The starting design was a 63-residue, three-helix minibinder set against an MD-2-related lipid-recognition domain-containing protein from Gamasina mites.

Target sequence: MMLLDLFTVVFAVMLMMNENNAKQLDSYVNCGGTGHIENITVVPCESEPCEFAKGSKVNVHFIGSFSHDANSVRVQPSVIVDKMNVTLTGVDQELCGKHVQCPIKANELRDAEIEIPIFNVYPNIKTEVVFMIFSENVLQFCVRTKIIISDKK

Starting binder: NEEDRASITAFLRKYDDYSPAEIRERIEQIVPFLEHVLENGPLTRQQRREYRQLLRRFQNLLQ

Predicted complex (target, then binder):
């Protein structure tokens, strides 16, 4: 008998992250949205502010519940680079399907996985990233956190 | 075009303590990023116009 309750979802996410340095974010700013954030985990990340190598890929797990039923979920991740507010390129913005199971049921816990490429053309920078997640054009989650992009191996 | 001027001015002030070589190095890192964003980014029409102007100004500063 499999139990798909809160412990099972959290446990499964944690097990999938044990093979890399995974960091559950502790120092993010909740910038709005009608959804409930349970957990945000970033892979790879050793410590905050998370430092990402150019040429790598980053997985972000937004674990939470949506405030209403929905058939579409869109992510808008953006970064500040020298006063430019840039929506990140190479990110699959529609999350329904391979990134989160849809349809969404209100108040049911979900893990929305976002894969973000860190391109080699990015500058070395300490900055903020903002992640917004919408369902049916309603802001559900908004998170702002500091990051570092560097040439580390 | 006042926003574009303010962006260039703010960028230069951020590096007031930096040598000309350090400022040049930073601009050299930004140019390919800005080109990437203009080619691949989901930009509004206004953002695209502003970022093209900024790219031209950075390229001129590198000459």
């Amino acid at each position: 008998m499999m139990l798909l309750d809160l412990f099972t979802v959290v446990f499964a996410v944690m097990l999938m992250m044990n093979e890399n340095n995974a960091k559950q974010l502790d120092s993010y700013v909740n910038c709005g949205g009608t959804g409930h954030i349970e957990n945000i985990t970033v892979v790879p990340c050793e410590s905050e502010p998370c430092e990402f190598a150019k040429g790598s890929k980053v997985n972000v797990h937004f674990i939470g519940s949506f405030s209403h039923d929905a058939n579409s979920v869109r992510v808008q991740p953006s970064v500040i680079v020298d006063k430019m507010n840039v929506t990140l390129t190479g990110v699959d913005q529609e999350l329904c399907g391979k990134h989160v199971q849809c349809p969404i049921k209100a108040n049911e816990l979900r893990d929305a996985e976002i894969e973000i490429p860190i391109f080699n053309v990015y500058p070395n920078i300490k900055t903020e990233v903002v992640f917004m997640i919408f369902s049916e054009n309603v802001l559900q989650f908004c998170v702002r956190t500091k990051i570092i992009i560097s040439d580390k191996k | 075009n006042e926003e574009d001027r303010a962006s260039i001015t703010a960028f230069l002030r951020k590096y007031d303590d930096y040598s000309p070589a350090e400022i040049r190095e930073r601009i050299e890192q930004i140019v390919p990023f800005l080109e990437h964003v203009l080619e691949n980014g989901p930009l509004t029409r206004q953002q695209r116009r502003e970022y093209r102007q900024l790219l031209r100004r950075f390229q001129n500063l590198l000459q």

Every structure and binding outcome here was predicted by computer, and none was measured.

Helix 2 made most of the contacts. Its F33 sat among target V81, M84, V86, Y122 and P123, while its H36 lay against target T89, F119 and V121. Binder K14 and R26 formed salt bridges with target D82, and Y51 and L54 on helix 3 leaned on target M84. Each round of substitutions was applied to the current lead, initially this design.

Round 1 tried F33P/L54A, which was predicted to bind far worse. No reliable pose emerged. Proline removed the aromatic ring from the target's hydrophobic patch and may have distorted helix 2, while alanine shortened a side chain that had reached target M84. Either could have been responsible.

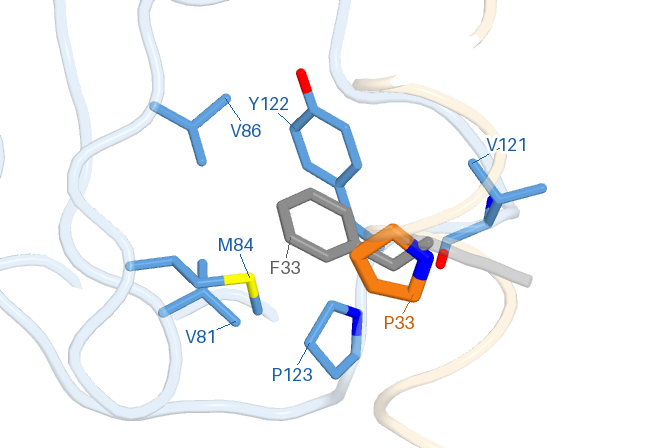
F33P overlaid on the earlier pose near target V81, V86 and Y122, with the old side chain gray, the new one orange and target residues blue. Throughout, dashed lines are the polar contacts of just the one model drawn; the text counts only contacts that most of the models share.

In round 2, F33I/H36F was predicted to destabilize the complex severely, and the binder could not be placed with confidence. Isoleucine is hydrophobic but lacks phenylalanine's broad, flat face. Phenylalanine at binder position 36 kept a ring but could not supply histidine's hydrogen bond to target T89.

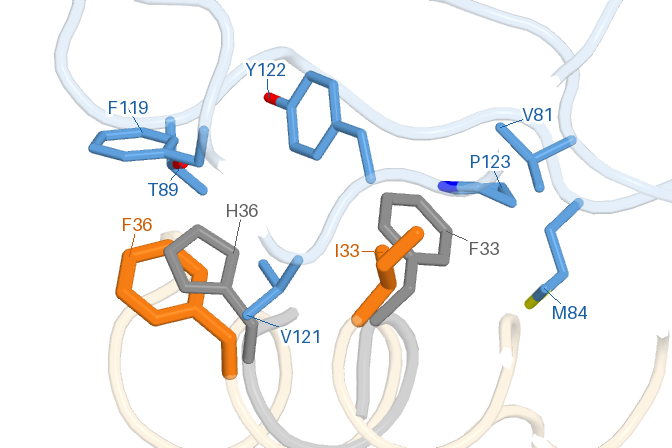
F33I/H36F overlaid on the earlier pose, with target V81, T89, F119 and Y122.

Round 3 brought K14Q/Q46E, and predicted binding was far better. In the binder's loop, Q14 exchanged lysine's salt bridge for a hydrogen bond to the backbone of target D82, and nestled against D82 and K83. A neutral amide may suit this adjacent acid and base better than a positive charge does. Binder F11 also gained contact with target M84 as binder L34 lost it. E46 on helix 3, like the glutamine before it, had no lasting target contact, though an indirect contribution could not be excluded. The pair became the current lead.

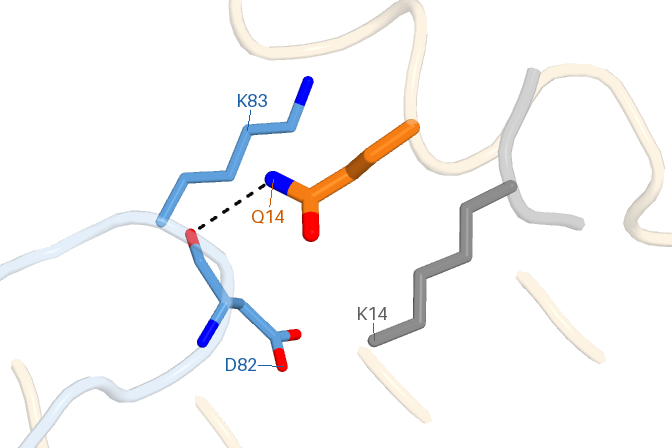
K14Q beside target D82 and K83.

Q29V/F33M, in round 4, was predicted to bind much worse than that lead. On helix 2, V29 rested on target P123, which glutamine had only grazed. M33 still reached target V81, V86 and P123 but missed M84 and Y122, suggesting that a flexible chain covered the patch less well than a ring. Binder R26 and Q47 also lost hydrogen bonds to the target backbone.

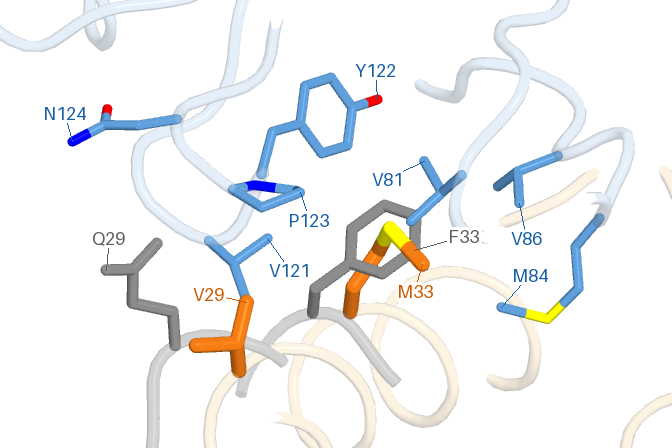
Q29V/F33M with target V81, M84, V86, Y122 and P123.

Round 5 tested F33P/Q47E, with a large predicted loss of stability and no dependable pose. Proline again displaced the aromatic ring. On helix 3, Q47 had hydrogen-bonded to the backbone of target N85, and glutamate cannot act as a donor the way glutamine can.

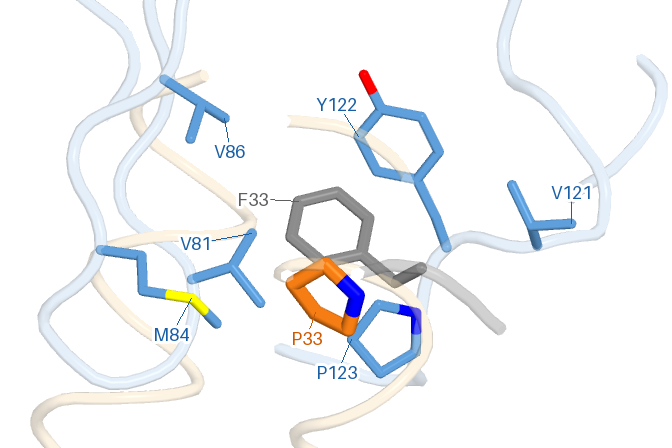
F33P superimposed on the earlier pose beside target M84, V86 and P123.

With Q14R/L54I, round 6 was predicted to bind far worse. Binder R14 kept contact with target K83 but lost glutamine's packing and backbone hydrogen bond at D82, while I54 on helix 3 pressed on target M84 more than leucine had. A positive charge beside K83 may be unfavorable, which would fit round 3, but the two substitutions were not tested separately.

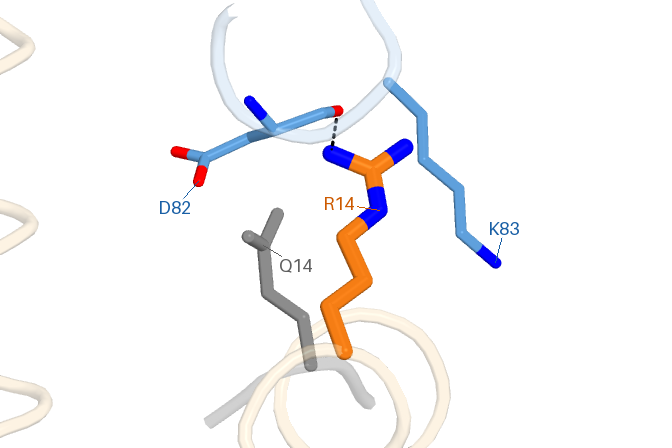
Q14R next to target D82 and K83.

Round 7, H36L/Y51G, was predicted to weaken the complex greatly, leaving its arrangement uncertain. Leucine could not reproduce the hydrogen bond from binder H36 to target T89. Glycine removed the ring that had covered target M84, and its flexibility may also have loosened helix 3.

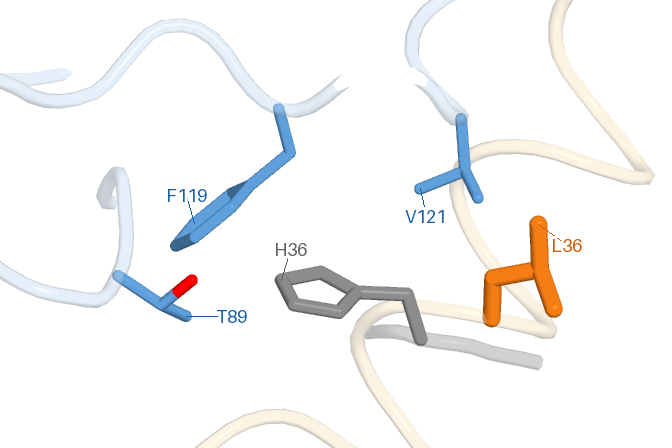
H36L with target T89, F119 and V121.

Round 8 combined H36L/N40K, and predicted binding again fell sharply, with no trustworthy pose. Both original helix 2 residues had touched target T89. Replacing them with a nonpolar side chain and a long, charged one plausibly spoiled the fit around that small polar residue.

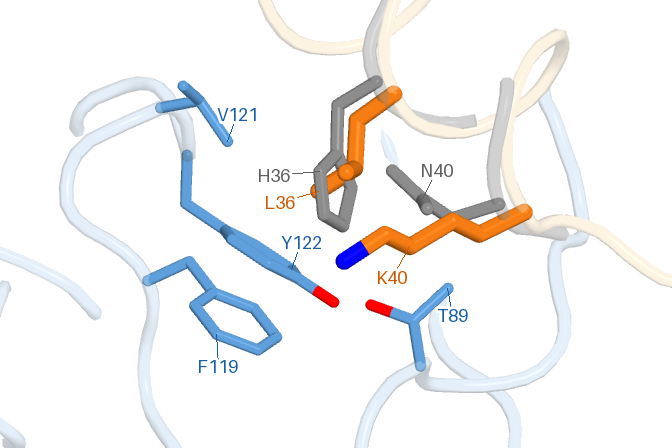
H36L/N40K laid over the earlier pose near target T89, F119 and V121.

In round 9, Q14E/F33M was predicted to bind much worse. The binder had no well-defined placement, so any explanation is tentative. Glutamate would have brought a negative charge close to target D82, and methionine again took the ring out of the hydrophobic patch.

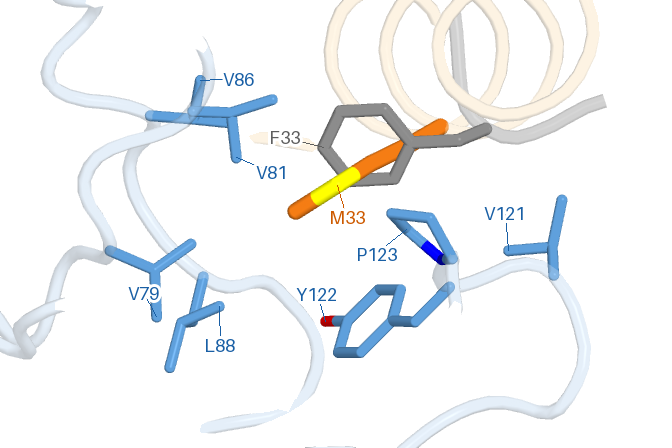
F33M among target V79, V81, V86, L88 and Y122.

R26F/Q29I followed in round 10 and was predicted to destabilize the complex heavily. No convincing pose was found. On helix 2, R26 had provided a salt bridge to target D82 and a hydrogen bond to the backbone of target N124, neither of which a phenyl ring can make. Isoleucine replaced a glutamine that only skimmed target V121, P123 and N124.

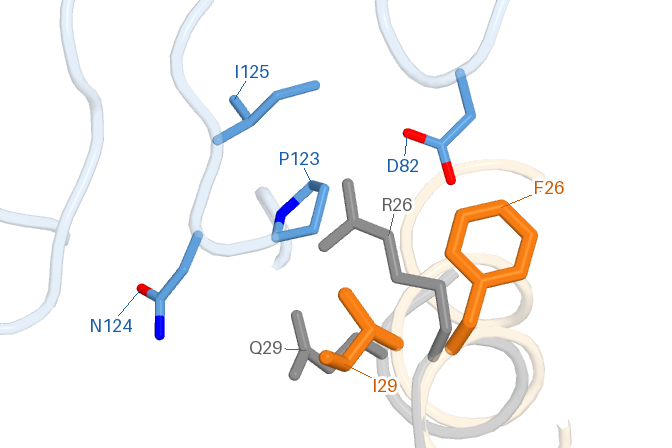
R26F/Q29I overlaid on the earlier pose, with target D82, P123, N124 and I125.

Round 11 introduced P42N/L54I, which was predicted to bind better. The contacts did not explain why. In the binder's loop, P42 had rested on target T87, whereas N42 merely brushed T87 and Q93. Binder position 54 hardly met target M84 with either side chain. Binder L34 regained M84, but F11 and N40 lost contacts. Both substitutions entered the current lead, showing that isoleucine at 54 could be tolerated.

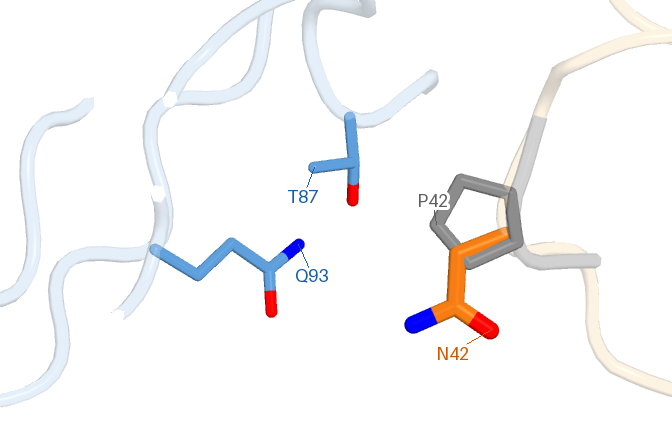
P42N near target T87 and Q93.

In round 12, Q53E/I54L was predicted to stabilize the complex substantially. The pose shifted, and the restored leucine on helix 3 settled against target V81 and M84. Its neighbor at position 53 made no steady target contact before or after. Helix 1 engaged more fully: its S7 hydrogen-bonded to target D82, its I8 touched the same residue, and its F11 moved off target M84 and reached I80. Binder Q14 gave up its hold on D82.

Leucine may have fitted this pose better than the beta-branched isoleucine, but earlier leads had also carried leucine, so it could not take sole credit. This variant became the current lead.

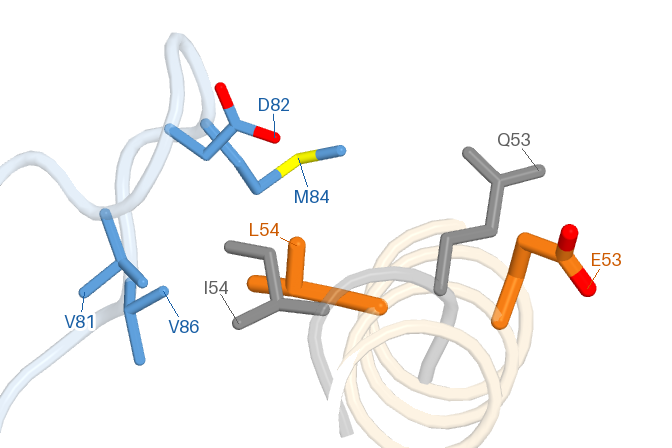
Q53E/I54L with target V81, D82, M84 and V86, the old binder laid onto the new pose.

Round 13 tried V37F/E50R, which was predicted to bind far worse. On helix 2, F37 extended beyond valine's contact with target V86 to reach T89 and Y122. On helix 3, R50 lost the contact glutamate had made with target M84. The binder shifted, and the new helix 1 contacts with target D82 and I80 disappeared. The larger ring may have gained local packing at the expense of the overall fit.

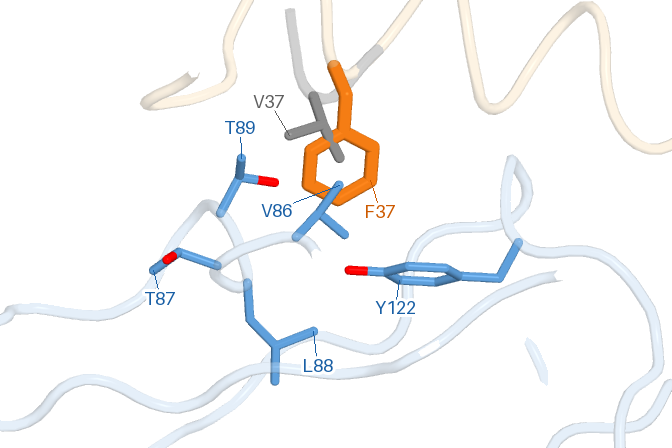
V37F beside target V86, T89 and Y122.

For F33L/Q47N in round 14, the prediction was a much less stable complex with no clear pose. In the current lead, binder F33 spanned target V79, V86, L88, Y122 and P123, a surface leucine probably could not fill. The shorter asparagine may also have fallen short of target T87, which was by then the hydrogen-bond partner of binder Q47.

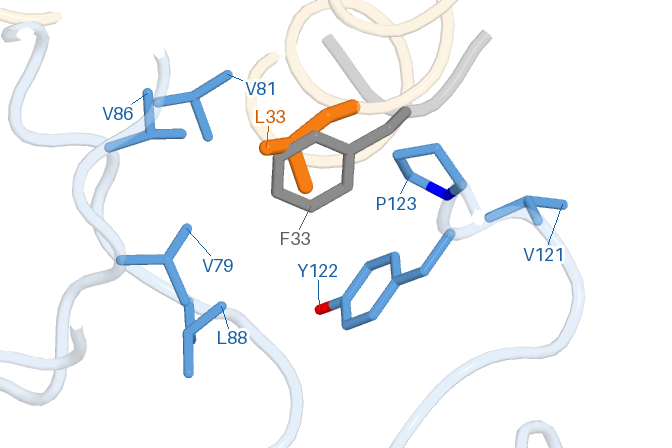
F33L among target V79, V86, L88, Y122 and P123.

Round 15, P32V/N40Y, left predicted binding about the same. On helix 2, V32 made fuller contact with target V121 than proline had, while Y40, like asparagine, only grazed target T89. Binder Q29 lost its packing against target N124. Both substituted positions seemed to lie at a tolerant edge of the interface, and the pair was not kept.

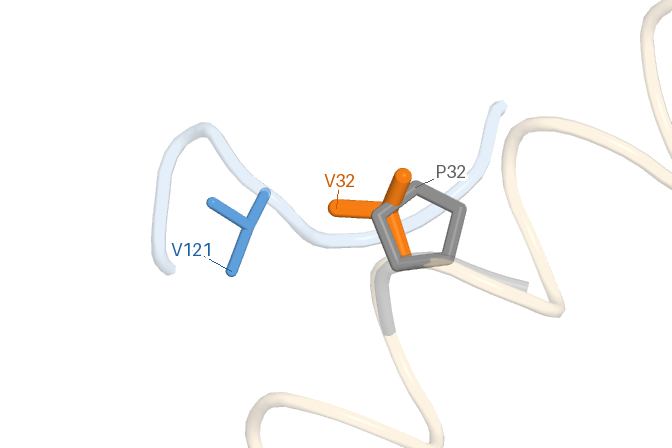
P32V next to target V121.

Round 16 tested V37A/F58N, which was predicted to bind much worse. Binder V37 had rested on target V86, which alanine scarcely reached. On helix 3, F58 had covered target V81, whereas asparagine only brushed M84. The pose shifted, with binder Y18 and R26 gaining contacts at target D82 as S7 and I8 lost theirs. Removing two hydrophobic supports probably unseated the binder.

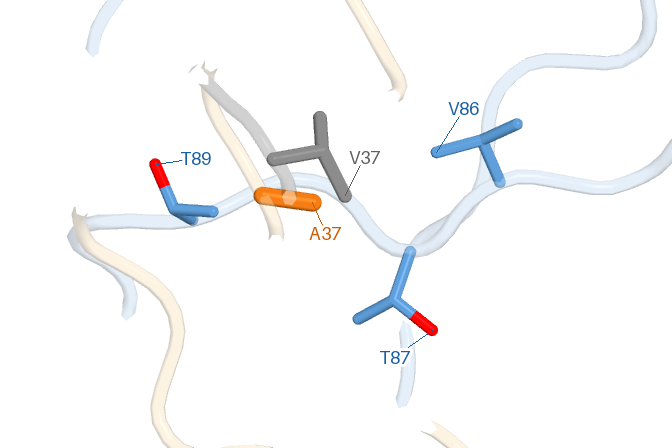
V37A with target V86, T87 and T89.

The best design was therefore the lead from round 12, carrying K14Q/P42N/Q46E/Q53E, with position 54 back at leucine. It had a confidently modelled interface and was predicted to bind far better than the start.

Final binder: NEEDRASITAFLRQYDDYSPAEIRERIEQIVPFLEHVLENGNLTREQRREYRELLRRFQNLLQ

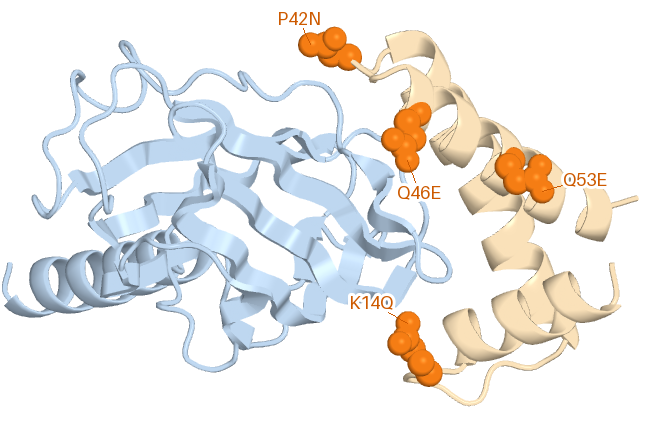
The final complex, with the target pale blue, the binder pale orange and side chains that differ from the start as orange spheres.

Against this target, the predictions favor a binder that covers the hydrophobic strand surface with well-sized side chains. That means phenylalanine at binder position 33 against target V79, V86, L88, Y122 and P123, a compact valine at 37 on target V86, and binder L54 and F58 over target V81. Around this core they favor hydrogen-bonding groups: binder H36 to target T89, binder Q47 and Y51 to target T87, and binder S7 to target D82. Binder F11 adds aromatic packing around target I80 and I125, and binder D16 forms a salt bridge with target K126. Neutral glutamine at binder position 14 accompanied better predictions than any charged residue tried there.

The predictions argue against replacing binder F33 or H36, making position 37 much larger or smaller, stripping the rings from 51 or 58, or turning 26 and 29 hydrophobic together. Because substitutions came in pairs, each single-position preference is an inference. The best supported is F33, since every variant that replaced it was predicted to bind far worse.